The target is a bacterial methionine–tRNA ligase.

Target sequence: MEPLKPEISYEDFEKVDLRAARILAAEPVPKSSKLVKLRIDIGEERTIVAGIAKDYKPEDLVGKSIVIVANLKPTKLMGVESRGMLLATDAVEGLTLIGFDKPPKTGAKVR

Starting antibody Fv, numbered sequentially along each chain: VH: QVQLQQSGADLVRPGASVKLSCTASGFTSKNYLLHWVKQRPEQGLEWIGRIFPTDGETKYAPKFQDKATLTADTSSNTAYLQLSSLTSEDTAVYYCGRLLHRSSWGQGTTLTVSS VL: DIVMTQSQKLMSTSVGDRVSITCKASQIVSEYVAWYQQKPGQSPKPLIYLADDRATGVPDRFTGSGSGTDFTLTINNVQSDDLADYFCLQTFSLPYTFGAGTKLELK

Backbone model:
């Protein structure tokens, strides 16, 4: 079991804007065996890039609801601008997306 | 290879309704987002809306909210665009397709509304 | 709705030329602009998405550029097969909206 990170305040956690998102389109990023380019709906539409290709085929991602960090500063990954980050398990044996027990409203705040 | 086959040309009278179809084949997953687009020479391309066939969730352009109804039948891999209260303004070519990444467009259905 | 304006409806060119087709958004759309090619009797074909990301199978002589509100599709070394209509599309917000198109024809 990995050690826990140091404690944070509730105010620190509130800085992170977590939203339900629906994947509208997915395709591999050229020249990358790890990256998938995702078009997502969080109440507005945007593109994110995620290192999940080894665990998910792009065609199986479309329509899934996921949790994202919506307020990360944009960054470029392999030439593609990514405006957010999805949440998943980070395990040696494989990655699993964080989803919802019941269908969420797209863009719903997650706390 | 993903293919979208649309229903054939149709000629209808003003005031009627019509249901255009789009049948998908070659998908490895039933999870896709299907868009509909209207094309007229003078008005160009207009996005009508989109549907997730698996759960029927839709979004419409406001212009088409009272004109178009998108539905899907996953058992037949067929999506439908229903247009109601037809007028001459509905005369157009209608496409179904995927947008936002590798495109798979149907061949288009020509609809003519004439008295 | 976001209006996508292609100020040139018709452009005349010669094989081998370099042409630039412009598209202006009525508000900021970041990089969420795509370009489509359409030949008579055919469905639209994607050329560029995310302003500068060439679609699979599209020749290198097609390039996209721009961000924010001003976008350009550049065709280098125009071929006779490139004579078509070209449309921009914004996918920043619903409803998605297309430019009215630019027809490229031989001089």
């Amino acid at each position: 079991m990995e050690p826990l990170k140091p404690e944070i305040s509730y105010e620190d956690f509130e800085k992170v804007d977590l939203r339900a998102a629906r994947i509208l389109a997915a395709e591999p990023v050229p020249k990358s065996s790890k990256l998938v380019k995702l078009r997502i709906d969080i109440g507005e539409e945007r593109t994110i890039v995620a290192g999940i290709a080894k665990d998910y085929k792009p065609e199986d991602l479309v329509g899934k609801s996921i949790v994202i960090v919506a307020n990360l500063k944009p960054t470029k990954l392999m030439g593609v601008e990514s405006r957010g980050m999805l949440l998943a398990t980070d395990a040696v044996e494989g990655l699993t997306l964080i989803g919802f027990d019941k269908p969420p409203k797209t863009g719903a705040k997650v706390r | 290879q993903v293919q979208l086959q649309q229903s054939g040309a149709d000629l209808v009278r003003p005031g009627a309704s019509v249901k255009l179809s789009c049948t998908a084949s070659g998908f490895t997953s039933k999870n896709y987002l299907l868009h509909w687009v209207k094309q007229r020479p003078e008005q160009g391309l207009e996005w009508i809306g989109r549907i997730f066939p698996t759960d029927g969730e839709t979004k419409y352009a406001p212009k088409f909210q009272d004109k178009a109804t998108l539905t899907a039948d996953t058992s037949s891999n067929t999506a439908y665009l229903q247009l109601s209260s037809l007028t001459s303004e509905d005369t157009a070519v209608y496409y179904c397709g995927r947008l936002l990444h590798r495109s798979s467009w149907g061949q288009g259905t020509t609809l003519t509304v004439s008295s | 709705d976001i209006v996508m304006t292609q100020s040139q409806k018709l452009m005349s060119t010669s094989v081998g030329d370099r042409v630039s087709i412009t598209c202006k958004a009525s508000q900021i759309v970041s990089e969420y602009v795509a370009w489509y090619q359409q030949k008579p009797g055919q469905s639209p074909k994607p050329l560029i998405y995310l302003a500068d990301d060439r679609a699979t199978g599209v020749p290198d002589r097609f390039t996209g550029s721009g961000s924010g509100t001003d976008f350009t599709l550049t065709i280098n070394n125009v071929q006779s097969d490139d004579l078509a209509d070209y449309f921009c599309l914004q996918t920043f917000s619903l409803p998605y909206t297309f430019g009215a198109g630019t027809k490229l024809e031989l001089k």

All structures and outcomes here are computed predictions, and none has been confirmed by experiment.

## Mutant 1: Four smaller side chains

This mutant puts serine in place of heavy-chain Arg50, leucine in place of both heavy-chain Phe52 and light-chain Phe92, and glycine in place of light-chain Asp53. Arg50 forms salt bridges with target Asp41 and Glu45, and Asp53 with target Lys37. Phe52 rests against target Arg22, Leu24 and Gly63, while Phe92 makes little contact.

Predicted affinity falls sharply, and the starting design remains the baseline. The mutant has no reliable bound structure, but losing three salt bridges and an aromatic contact is a plausible cause.

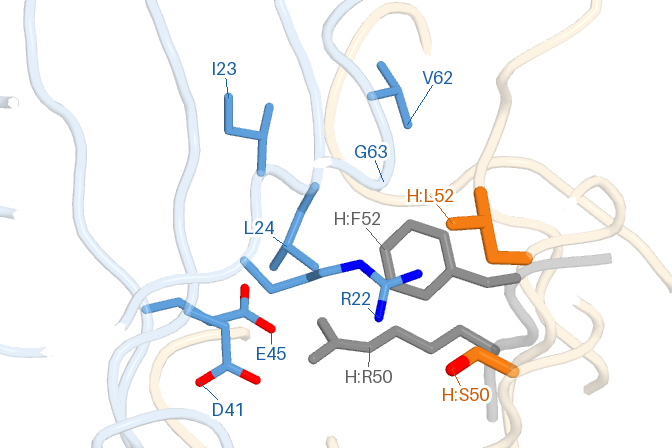
Leucine in place of heavy-chain Phe52 and serine in place of Arg50, with old side chains gray, new ones orange and target residues, including Leu24, Asp41 and Glu45, blue. Each close-up shows one of several predicted models, with close polar atoms joined by dashes; the text follows the consensus of the predictions, so the two can differ.

## Mutant 2: Two heavy-chain loops

The heavy chain takes lysine in place of Ser29, glycine in place of Asn31 and, again, leucine in place of Phe52. Ser29 hydrogen-bonds to the backbone of target Glu59, and Asn31 grazes target Glu59 and Val62.

Computed binding goes far down, leaving the new contacts uncertain. Leucine at position 52 is now a suspect, though it has not been tested alone.

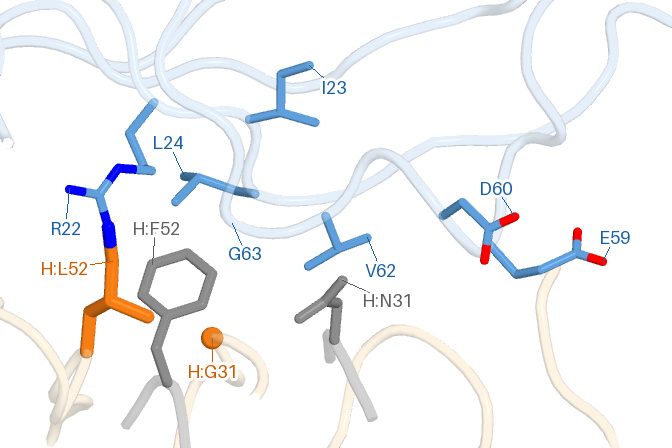
Leucine in place of heavy-chain Phe52 and glycine in place of Asn31, near target Arg22, Leu24 and Val62.

## Mutant 3: Charges on both chains

The heavy chain gets threonine in place of Arg50 and tyrosine in place of Leu99, which has no steady contact. The light chain gets arginine in place of Glu31, a partner of target Arg83, and histidine in place of Tyr32, which touches target Arg46 and Thr47.

The result is a large fall in predicted affinity. No dependable structure emerges, but broken salt bridges on either chain could be responsible.

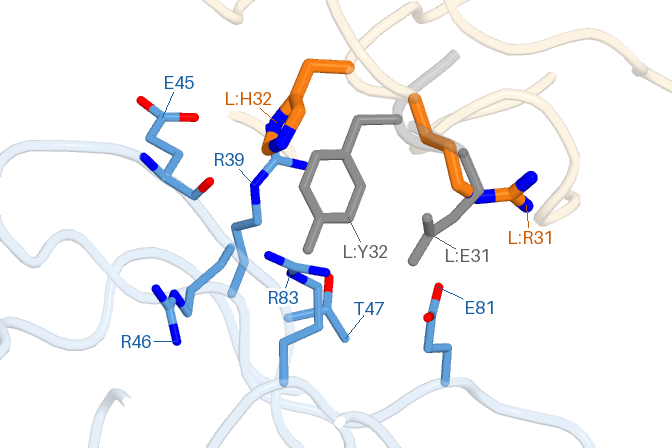
Histidine in place of light-chain Tyr32 and arginine in place of Glu31, near target Arg46, Thr47 and Arg83.

## Mutant 4: Light-chain position 31

The only swap is phenylalanine in place of light-chain Glu31, which pairs with target Arg83 but also sits near the like-charged target Glu81.

Predicted affinity drops steeply. The binding geometry is unresolved, but the acid's salt bridge probably outweighs any repulsion, and a bulky hydrophobic ring may suit this charged patch poorly.

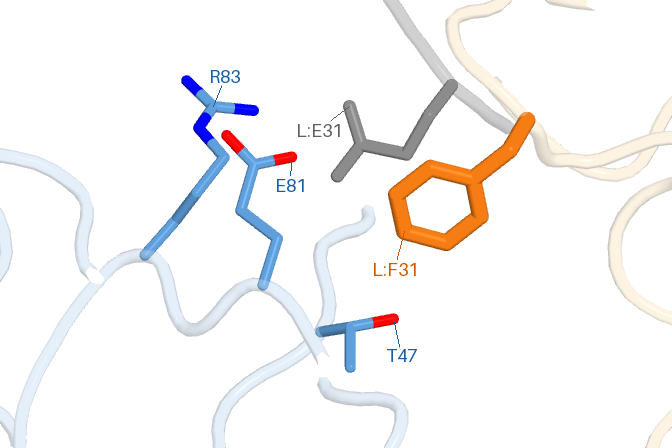
Phenylalanine in place of light-chain Glu31, beside target Thr47, Glu81 and Arg83.

## Mutant 5: Light-chain position 32

Next comes glutamate in place of light-chain Tyr32, which lies against target Arg46 and hydrogen-bonds to the backbone of target Thr47.

Computed binding goes up, making this the new baseline. Glu32 forms a salt bridge with target Arg39 and a hydrogen bond with Thr47. The acid likely helps by answering a positive charge that tyrosine cannot balance.

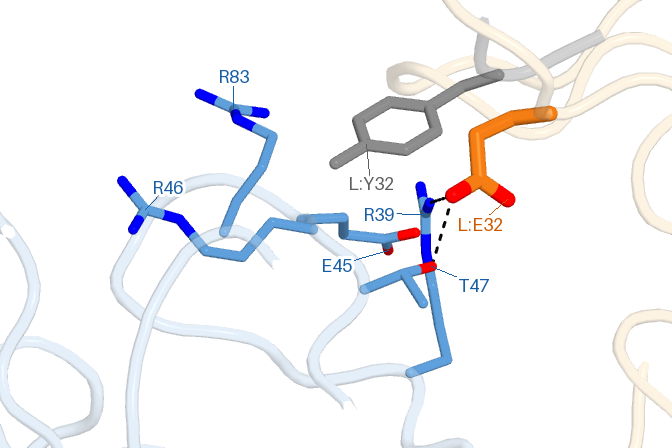
Glutamate in place of light-chain Tyr32, among target Arg39, Arg46 and Thr47.

## Mutant 6: Around target Glu27

The heavy chain receives tyrosine in place of Asn31, proline in place of Lys59 and glutamate in place of His101, alongside histidine in place of light-chain Tyr49. Asn31 and Lys59 only brush the target. His101 leans on target Ala25 and Glu27, and the framework residue Tyr49 hydrogen-bonds to that same Glu27.

Predicted affinity falls a long way, with no trustworthy placement on the target. An acid facing Glu27 would be repelled, although the other swaps may contribute.

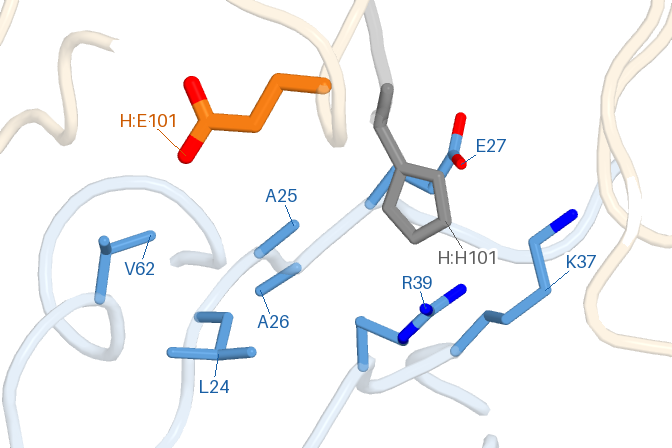
Glutamate in place of heavy-chain His101, near target Ala25 and Glu27.

## Mutant 7: Three related side chains

This one has arginine in place of heavy-chain His101, aspartate in place of light-chain Glu31 and tyrosine in place of light-chain Phe92. In the baseline, His101 touches target Ala25 and Glu27, Glu31 now pairs with target Lys76, and the backbone of Phe92 hydrogen-bonds to target Arg39.

Predicted affinity rises, and all three swaps join the baseline. Arg101 keeps the packing and adds a salt bridge to Glu27, Asp31 pairs with target Lys37, and Tyr92 retains the backbone bond. Better charge matching may outweigh losses elsewhere, including the bond from light-chain Glu32 to target Thr47, but no single swap can claim the gain.

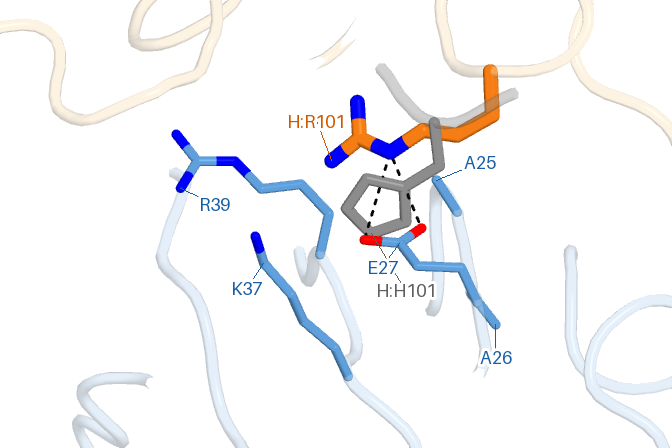
Arginine in place of heavy-chain His101, near target Ala25 and Glu27.

## Mutant 8: Heavy-chain position 55

Threonine goes in place of heavy-chain Asp55, which forms a salt bridge with target Arg22.

Computed binding goes down sharply. The new contacts cannot be read reliably, but threonine is neutral, which suggests that the charge pair matters.

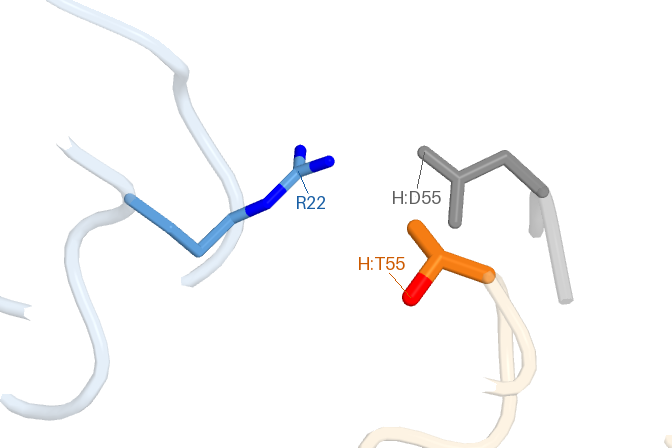
Threonine in place of heavy-chain Asp55, beside target Arg22.

## Mutant 9: The periphery

The heavy chain takes asparagine in place of Ser29, serine in place of Thr58 and lysine in place of Arg102, with threonine in place of light-chain Asp52. None of the old residues contacts the target consistently in the baseline.

Computed binding goes up, and the four swaps carry forward. Only Asn29 gains steady contacts, hydrogen-bonding to the backbone of target Glu59 and Val62. Its longer reach may help, though indirect effects of the others are possible.

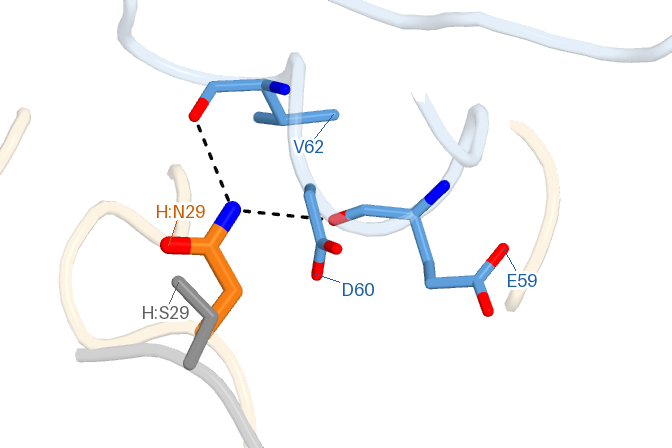
Asparagine in place of heavy-chain Ser29, near target Glu59, Asp60 and Val62.

## Mutant 10: Nonpolar shapes

Here we have methionine in place of heavy-chain Asn31, tryptophan in place of heavy-chain Phe52 and proline in place of light-chain Leu94. Asn31 skims target Val62 and Gly63, Phe52 covers target Arg22, Leu24 and Gly63, and Leu94 meets target Glu45.

A rise in predicted affinity makes this the baseline. Trp52 keeps the old ring's contacts and extends to Val62, Met31 settles against Gly63, and Pro94 still meets Glu45. Heavy-chain Glu57 gains a hydrogen bond to the backbone of target Thr106, while heavy-chain Asn29 loses both of its bonds. Broader packing plausibly explains the combined gain.

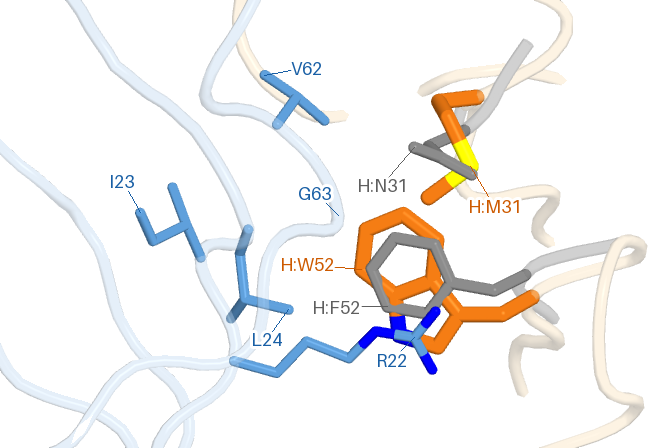
Tryptophan in place of heavy-chain Phe52 and methionine in place of Asn31, near target Arg22, Leu24, Val62 and Gly63.

## Mutant 11: Trimming side chains

The swaps are serine in place of heavy-chain Thr54, phenylalanine in place of light-chain Tyr92 and asparagine in place of light-chain Tyr96. Thr54 hardly reaches target Arg22, Tyr92 lies against target Arg39, and Tyr96 both touches and hydrogen-bonds to target Glu45.

Predicted affinity falls, so the baseline stands. Ser54 changes little, Phe92 keeps only the backbone bond to Arg39, and Asn96 has no steady contact. The lost tyrosine contacts are the likeliest cause.

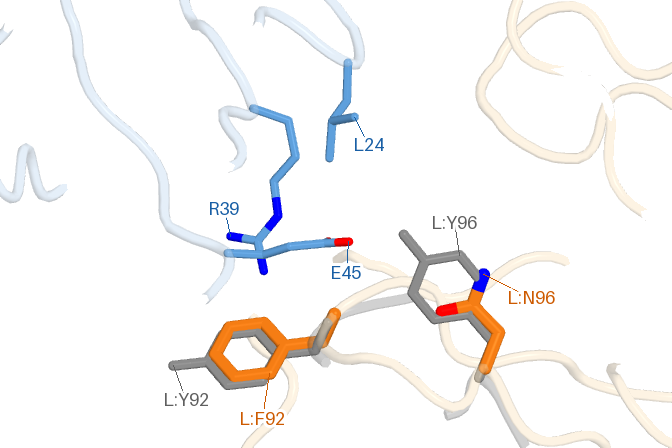
Phenylalanine in place of light-chain Tyr92 and asparagine in place of Tyr96, near target Arg39 and Glu45.

## Mutant 12: Around target Glu45

This mutant carries isoleucine in place of heavy-chain Met31, tyrosine in place of heavy-chain Arg50 and asparagine in place of light-chain Pro94. Met31 touches target Gly63, Arg50 bridges target Asp41 and Glu45, and Pro94 abuts Glu45.

Computed binding goes down. Tyr50 offers only a hydrogen bond to Asp41, probably a poor exchange for two salt bridges. Ile31 and Asn94 also give up packing and may share responsibility.

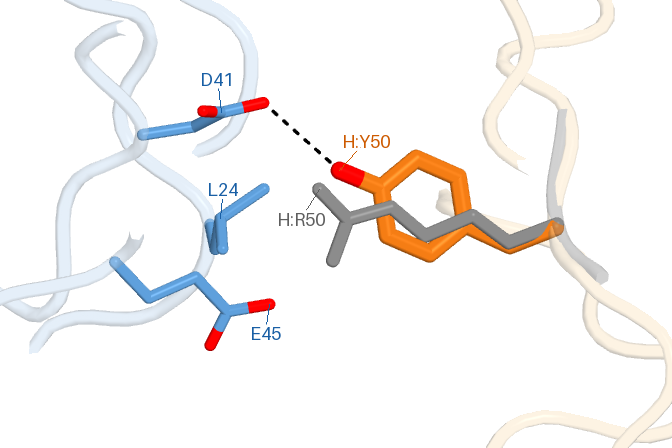
Tyrosine in place of heavy-chain Arg50, near target Leu24, Asp41 and Glu45.

## Mutant 13: Three hydrophobic residues

The heavy chain gets phenylalanine in place of Leu33 and isoleucine in place of both Arg50 and Thr54. Leu33 and Thr54 lightly touch target Leu24 and Arg22, respectively, while Arg50 holds its two salt bridges.

Predicted affinity plunges, and the complex cannot be modelled with confidence. Every mutant lacking Arg50 has lost ground, suggesting that the target's acids need a positive partner, though other swaps were always present.

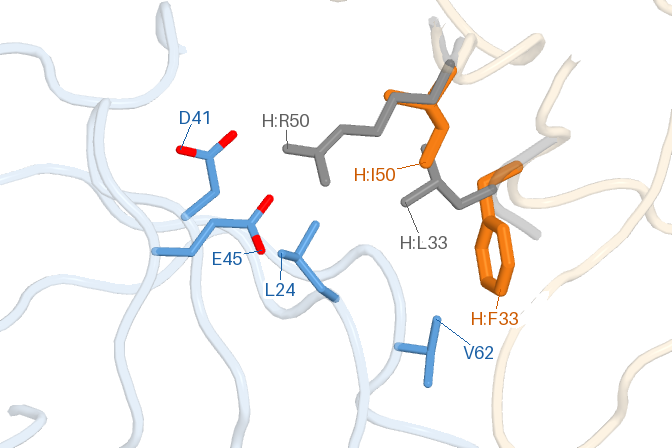
Isoleucine in place of heavy-chain Arg50 and phenylalanine in place of Leu33, overlaid on the baseline pose near target Leu24, Asp41 and Glu45.

## Mutant 14: Three aromatic rings

Tyrosine goes in place of both heavy-chain Thr54 and Leu100, and histidine in place of light-chain Pro94. Thr54 grazes target Arg22, Leu100 sits on target Leu24, and Pro94 contacts target Glu45.

Computed binding goes down by a wide margin. The rings may crowd the interface, but there are no reliable contacts to confirm this.

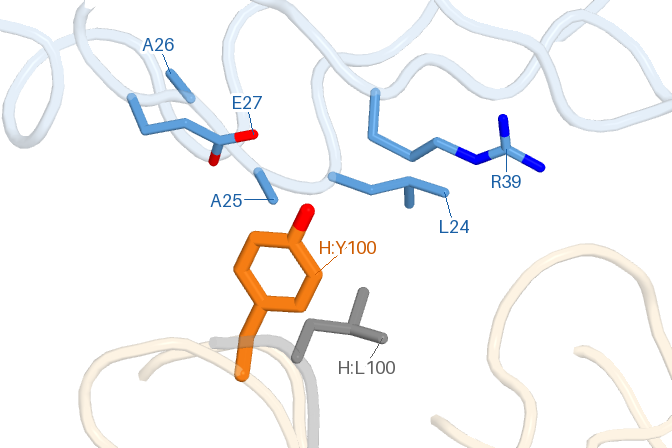
Tyrosine in place of heavy-chain Leu100, overlaid on the baseline pose near target Leu24, Ala25 and Arg39.

## Mutant 15: Two light-chain loops

The light chain takes glutamate in place of Asp31, arginine in place of Tyr92 and threonine in place of Tyr96. The old residues engage target Lys37, Arg39 and Glu45, respectively.

Predicted affinity falls steeply, and the baseline is unchanged. The bound arrangement is uncertain, but Arg92 could repel Arg39, and threonine is probably too short to reach Glu45.

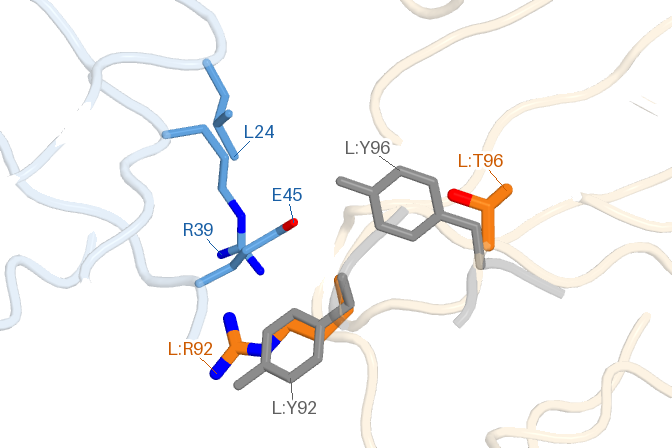
Arginine in place of light-chain Tyr92 and threonine in place of Tyr96, near target Arg39 and Glu45.

## What this target wants

The best design is mutant 10, which also carries the swaps from mutants 5, 7 and 9. Its interface is confidently modelled, and its predicted affinity is far above the starting design's.

Final sequences: VH: QVQLQQSGADLVRPGASVKLSCTASGFTNKMYLLHWVKQRPEQGLEWIGRIWPTDGESKYAPKFQDKATLTADTSSNTAYLQLSSLTSEDTAVYYCGRLLRKSSWGQGTTLTVSS VL: DIVMTQSQKLMSTSVGDRVSITCKASQIVSDEVAWYQQKPGQSPKPLIYLATDRATGVPDRFTGSGSGTDFTLTINNVQSDDLADYFCLQTYSPPYTFGAGTKLELK

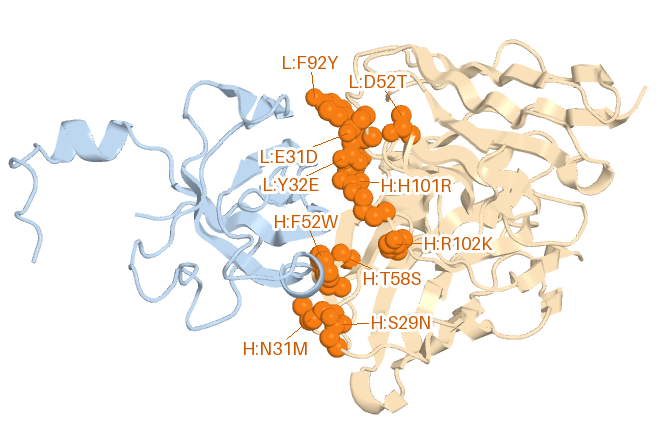
The whole final complex, with the target pale blue, the binder pale orange and side chains that differ from the start as orange spheres.

The predictions favor matched charges around a small hydrophobic patch. Single swaps give the clearest evidence, supporting acids at heavy-chain 55 for target Arg22, at light-chain 32 for target Arg39, and at light-chain 31, whose final partner is target Lys37. Combined swaps point to arginine at heavy-chain 50 for target Asp41 and Glu45, and at heavy-chain 101 for target Glu27.

For packing, the favored designs cover target Leu24 with a large aromatic at heavy-chain 52 and leucine at heavy-chain 100, and set tyrosines at light-chain 92 and 96 against target Arg39 and Glu45. These preferences also come from combined swaps. The predictions argue against neutralizing the salt bridges, placing like charges opposite target Glu27 or Arg39, shrinking the contacting aromatics, or adding several bulky rings at once.